Biochemist: The target is a four helix bundle protein from Cyclobacteriaceae, possibly a single domain of it: MHNFKELKVWQKAVDLAVKIYTVTKSFPVKEKFGLFSQMRRAGVSISSNIAEGCAKTSSKSFVNSLKVSLDESFEFETQLIISERVGILDPEIGKEMETDLSEIQRMIMGLKTSLEAKS

The starting design is a 71-residue minibinder: RPRSSFSDAEVRELYARARRQQEARGEDVAWLDNPKAKRTFAQFLDAMGDTDMSDDELPYQFAIHFASDFR

Backbone model:
């Protein structure tokens, strides 16, 4: 791994995290310490764990970082669904974010599988 | 462009593309002669095929993720 910024999965995860910030700006003020804060944290963690994994010296250590990133993605997906069902997230925007997230999850899972099979 | 599988011919073509991309960038390509790297590439394509990465991006991303493992 030379430069994590060249990784497509990282680039998409960063784009999703930026979108999370834009979307959560419209959340009610009372949600700033609840769903707003949790979604931002989980969304940023997806990309940051991918980047952290690139600093690892072994495929096994990278796989562990990808697993953590994938775990954070499921937490974020749950928060996204909750925000839609309680009516604070526009369903159209939620669907777009689900599509983006699903693509990122498939990339993480595919990369993890490929690294595991290599060893 | 998402897809579910790659033929042997497609794997060979995309692997040759990985070599050409790395050569054009001035990168060492000796690791691509390792038969284990080619088998890993075929598995990588199958695992990543359900994503929207292009035929140009797939071999490039493979090299980024795996070159150091086969040097």

Where do they meet?

Structural biologist: The binder's second and third helices and the loop between them cover the target's last helix, from Glu103 to Lys118. The binder also reaches target Glu6, Leu7, Lys8, Ser59 and Phe62. All structures and binding effects here are computed rather than measured, and may be mistaken.

Biochemist: After D50H, how well does this binder bind?

Structural biologist: Less well, the prediction says. Binder Asp50, in that loop, rests against target Arg106 and hydrogen-bonds to it through the backbone. With histidine the binder cannot be placed reliably; perhaps it misses the negative charge beside arginine.

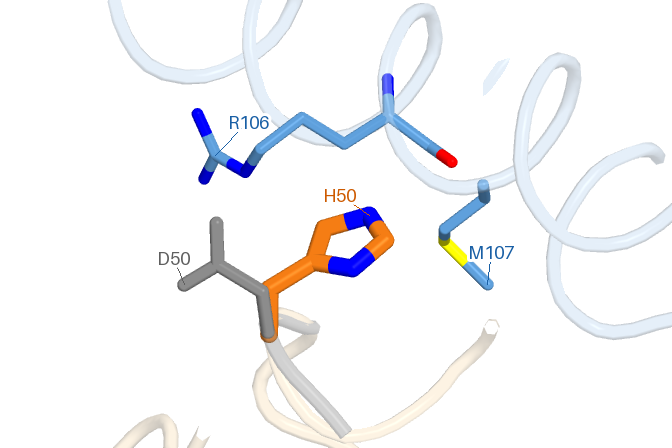
D50H near target Arg106 and Met107, with the old side chain gray, the new one orange and target residues blue. The close-ups each come from a single predicted structure, whose polar contacts are dashed; some don't hold up in repeat predictions, and the text doesn't count them.

Biochemist: What happens to affinity with Y60R?

Structural biologist: Predicted affinity holds steady. Tyr60, on the binder's third helix, hydrogen-bonds to target Glu6, whereas arginine only grazes it. That bond seems dispensable.

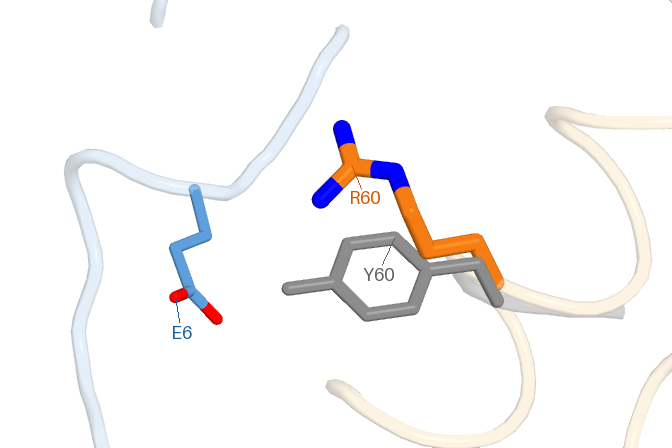
Y60R beside target Glu6.

Biochemist: Should I expect K36Y/D69S to boost binding?

Structural biologist: No, expect a steep decline. Binder Lys36, on the second helix, has no lasting target contact, but Asp69, on the third, hydrogen-bonds to target Ser59 and forms a salt bridge with Lys118. The candidate's placement is uncertain. Losing that carboxylate is a plausible cause, though neither replacement appears alone.

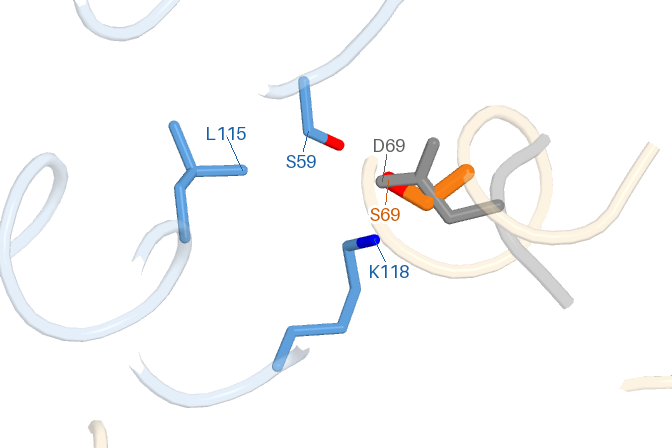
D69S, laid onto the earlier pose, near target Ser59, Leu115 and Lys118.

Biochemist: What's F66S likely to do to binding?

Structural biologist: Likely diminish it. The binder's third-helix Phe66 lies against target Ser114, Leu115 and Lys118. Serine yields no dependable pose, presumably because it is too small and polar to cover that patch.

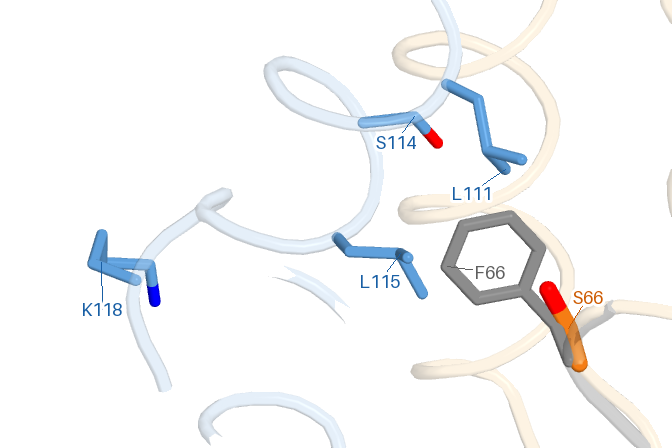
F66S near target Ser114, Leu115 and Lys118.

Biochemist: Is A47N expected to enhance or reduce affinity?

Structural biologist: It is expected to enhance it. Ala47, on the binder's second helix, sits against target Gly110. Asparagine keeps that contact, reaches Thr113 and hydrogen-bonds to Ser114. Glycine's lack of a side chain probably leaves room for the amide. This becomes the baseline.

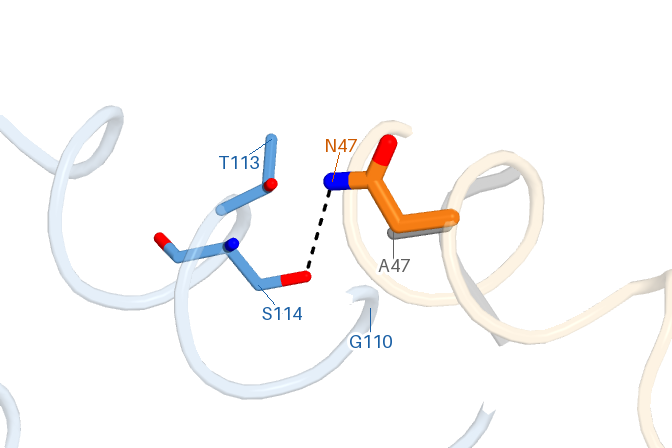
A47N with target Gly110, Thr113 and Ser114.

Biochemist: If we introduce F44Y/Y60F, should the binder improve?

Structural biologist: Yes, improvement is expected. On the binder's second helix, Tyr44 meets target Ser114 just as phenylalanine does, while Phe60 gives up the hydrogen bond to target Glu6 and only brushes it. These contacts don't explain the gain, and neither replacement can claim it alone. Both join the baseline.

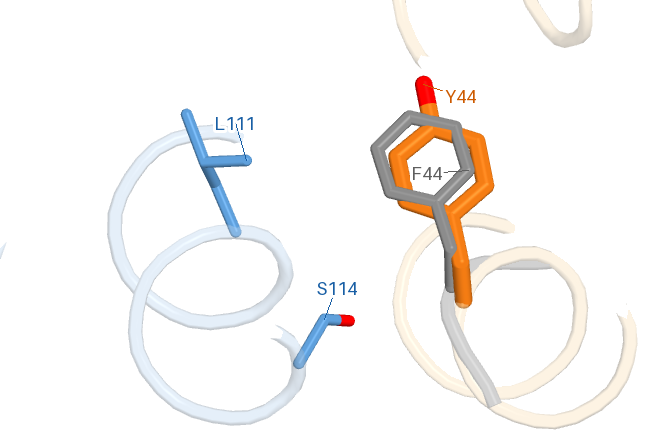
F44Y near target Leu111 and Ser114.

Biochemist: How well does it bind after E27R?

Structural biologist: Probably about as well as before. Glu27, in a binder loop, has no stable target contact. Arginine there forms a salt bridge with target Glu6, but binder Arg25 loses its own, so one bridge apparently just replaces another.

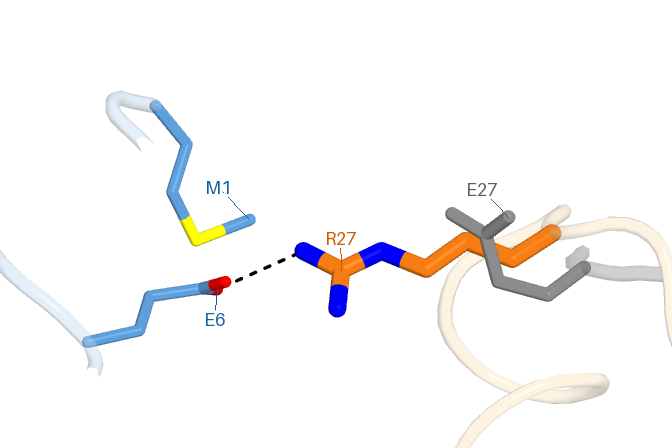
E27R near target Met1 and Glu6.

Biochemist: What happens to affinity when R25K is introduced?

Structural biologist: It holds steady in the prediction. Lysine on the binder's first helix keeps the charge but scarcely reaches target Glu6. Arg25's salt bridge therefore seems to contribute little.

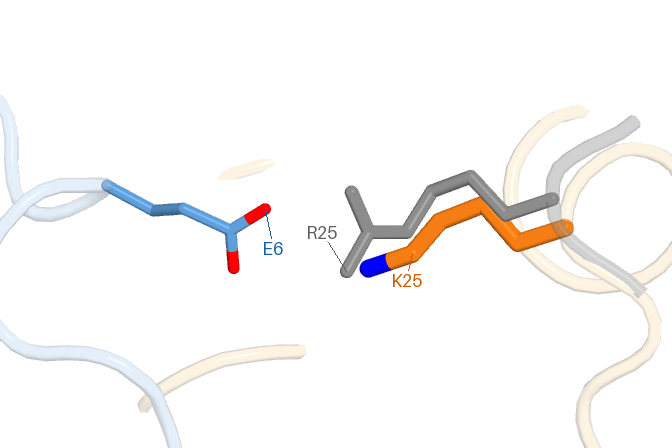
R25K beside target Glu6.

Biochemist: Should I expect a boost from Y44S/F66H?

Structural biologist: No, expect a large decline. Binder Tyr44 and Phe66 both lean on target Ser114, with Phe66 also covering Leu115 and Lys118. With smaller, more polar side chains, no trustworthy pose emerges. Lost nonpolar surface may be responsible, but I can't apportion the blame.

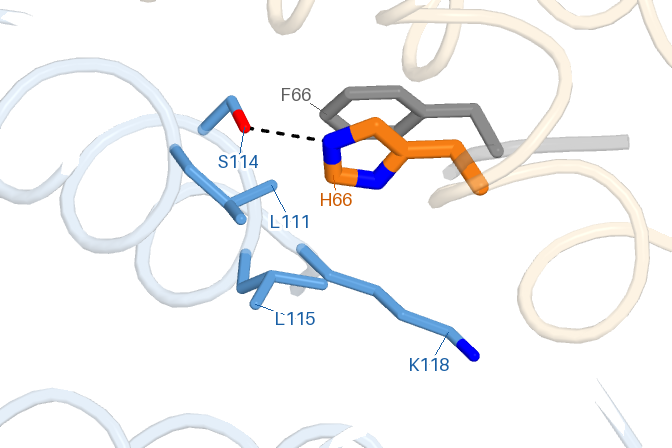
F66H near target Leu111, Ser114, Leu115 and Lys118.

Biochemist: What's F60E likely to do?

Structural biologist: Likely weaken binding. Binder Phe60's faint contact with target Glu6 disappears, as does binder Asp69's hydrogen bond to target Ser59. Repulsion between the two glutamates would explain why this position tolerates tyrosine, phenylalanine and arginine better.

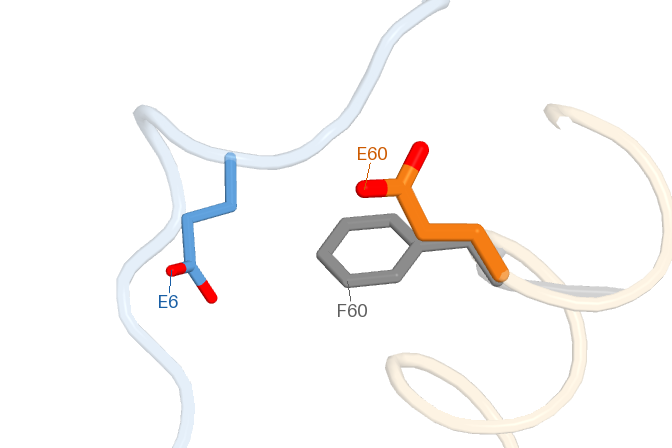
F60E near target Glu6.

Biochemist: Is N47A/F60R expected to be enhancing or reducing?

Structural biologist: Reducing, by prediction. Binder Ala47 still touches target Gly110 and Thr113 but cannot hydrogen-bond to Ser114. Arg60, like phenylalanine, merely skims target Glu6, and binder Met53 loses contact with target Lys8. Since asparagine helps on its own and arginine is neutral in the earlier candidate, I suspect the missing hydrogen bond.

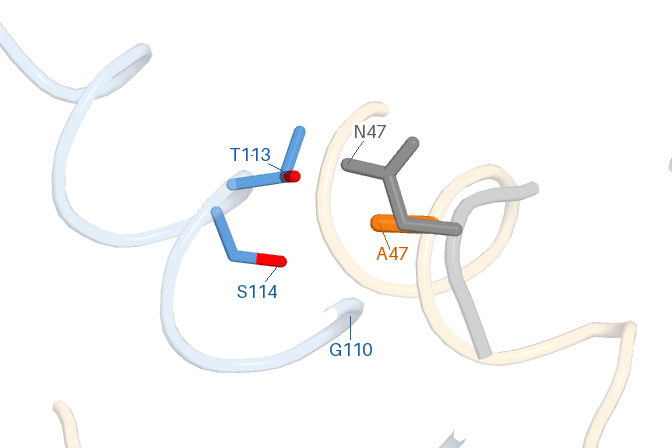
N47A with target Gly110, Thr113 and Ser114.

Biochemist: With H65I, should we expect the binder to improve?

Structural biologist: Yes, a large improvement is expected. His65, on the binder's third helix, contacts target Leu7, Phe62 and Leu111. Isoleucine trades Phe62 for Leu115 and adds a backbone hydrogen bond to target His2, while binder Tyr44 now reaches Leu111. A branched hydrocarbon plausibly suits this leucine cluster better than a polar ring. This is the new baseline.

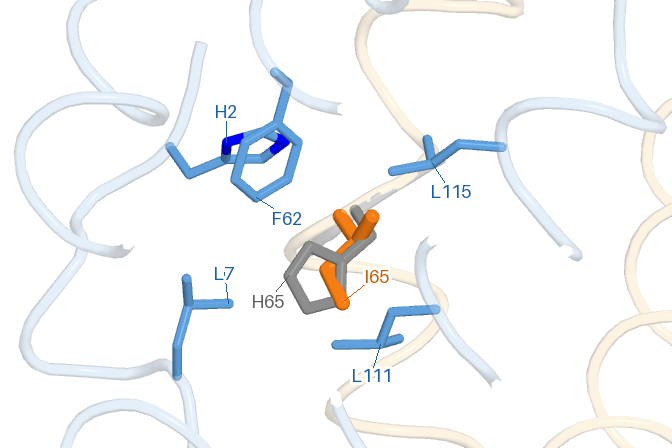
H65I among target His2, Leu7, Phe62, Leu111 and Leu115.

Biochemist: After Q61L/D69E, how well does it bind?

Structural biologist: Probably far less well. The binder's third-helix Gln61 hydrogen-bonds to the backbone of target Glu6 and Lys8, which leucine's side chain cannot do. Glutamate keeps binder Asp69's charge but may be too long for its bond to target Ser59. The resulting pose is unreliable, and either replacement could be responsible.

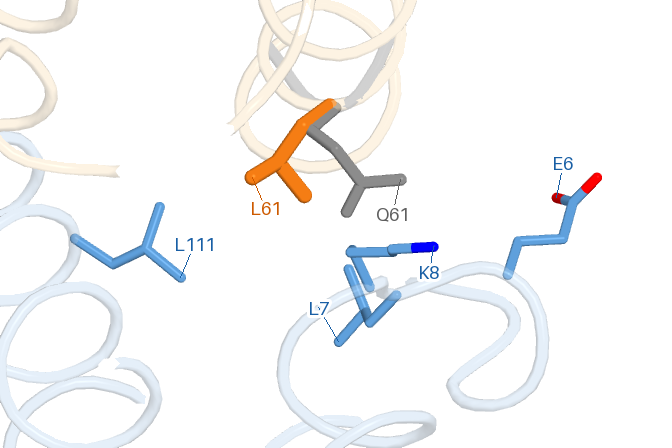
Q61L, laid onto the earlier pose, near target Glu6, Leu7 and Lys8.

Biochemist: What happens to affinity with D50Y?

Structural biologist: Predicted affinity falls sharply. Tyrosine, like histidine, leaves the binder without a convincing placement. Both results suggest that the loop prefers a small acid to a ring beside target Arg106, whether for charge or for loop shape.

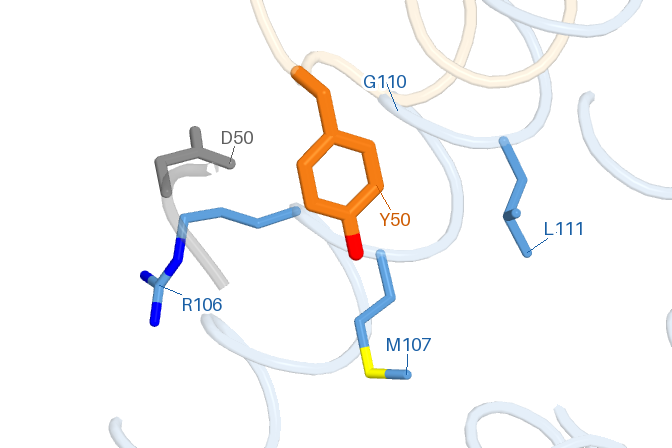
D50Y, laid onto the earlier pose, near target Arg106 and Met107.

Biochemist: Should F66L boost binding?

Structural biologist: No, expect a decline. Leucine keeps the contact with target Leu115 but loses Ser114 and Lys118, and binder Tyr44 slips off target Leu111. Being hydrophobic seems insufficient here without phenylalanine's broad ring.

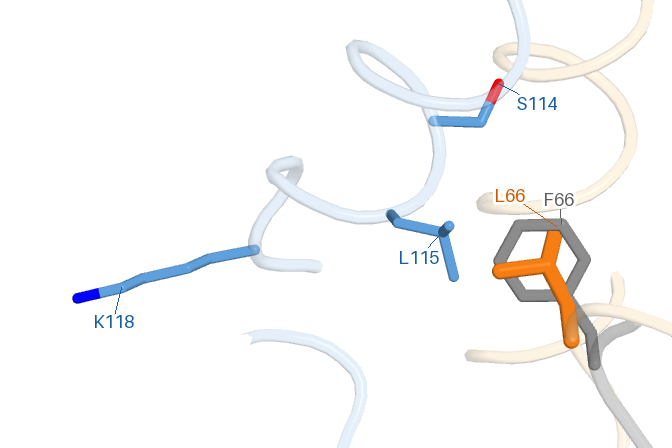
F66L with target Ser114, Leu115 and Lys118.

Biochemist: What's T40L likely to do to binding?

Structural biologist: Likely nothing. Either side chain on the binder's second helix rests against target Lys118. Binder Tyr44, Ile65 and Asp69 lose their respective contacts with target Leu111, Leu115 and Ser59, and the contacts don't reveal why that goes unpenalized.

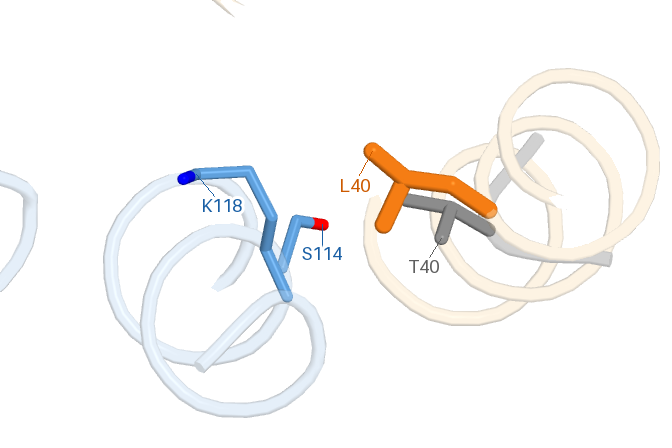
T40L near target Ser114 and Lys118.

Biochemist: Is Y44F/I64V expected to enhance or reduce affinity?

Structural biologist: It is expected to do neither. Binder Phe44 loses target Leu111 and hardly meets Ser114, while third-helix Val64 retains isoleucine's contacts with target Glu6 and Leu7. Binder Met48, Ile65 and Asp69 also shed contacts. Tyr44's hydroxyl appears inessential, at least alongside valine.

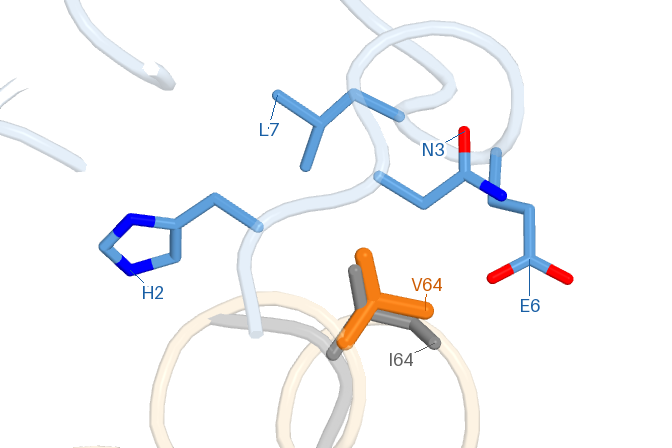
I64V near target His2, Asn3, Glu6 and Leu7.

Biochemist: If we introduce S68G, should the binder improve?

Structural biologist: No meaningful change is expected. Ser68, on the binder's third helix, only brushes target Met1, and glycine makes no persistent contact, so there seems little to lose.

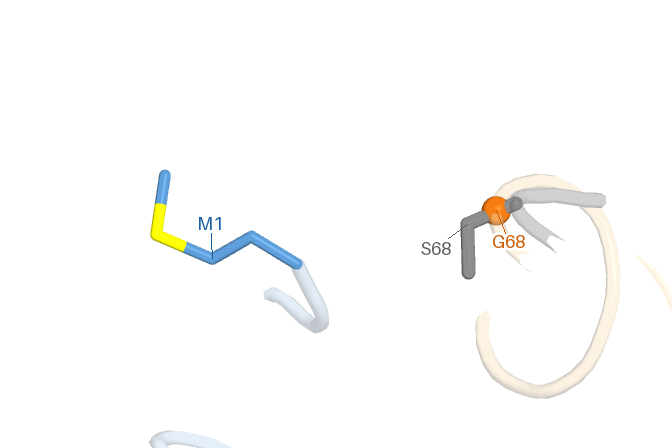
S68G near target Met1.

Biochemist: Which design comes out best overall?

Structural biologist: The one carrying F44Y/A47N/Y60F/H65I, with a confidently modelled interface and far better predicted binding than the start: RPRSSFSDAEVRELYARARRQQEARGEDVAWLDNPKAKRTFAQYLDNMGDTDMSDDELPFQFAIIFASDFR

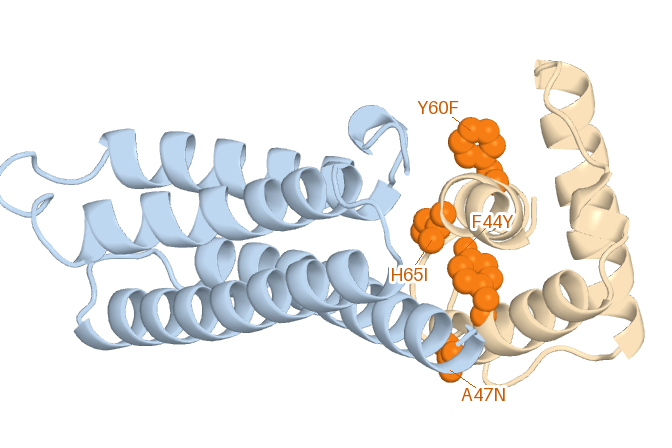
The final complex, with the target pale blue, the binder pale orange and side chains that differ from the start as orange spheres.

Biochemist: So what does this target want from a binder?

Structural biologist: The predictions favor hydrophobic coverage of target Leu7, Leu111 and Leu115, with isoleucine at binder position 65, phenylalanine at 66 and an aromatic ring at 44. Around that, they favor Asn47 bonding to target Ser114 and Asp50 beside target Arg106. Binder Gln61, against the target's backbone, and Asp69, by target Ser59, look worth keeping, although the evidence comes only from paired replacements.

Binder positions 25, 27, 40, 64 and 68 tolerate the replacements tried, and side-chain bonds to target Glu6 seem to add little. The predictions argue against histidine or tyrosine at binder position 50, glutamate at 60, and smaller or more polar side chains at 66.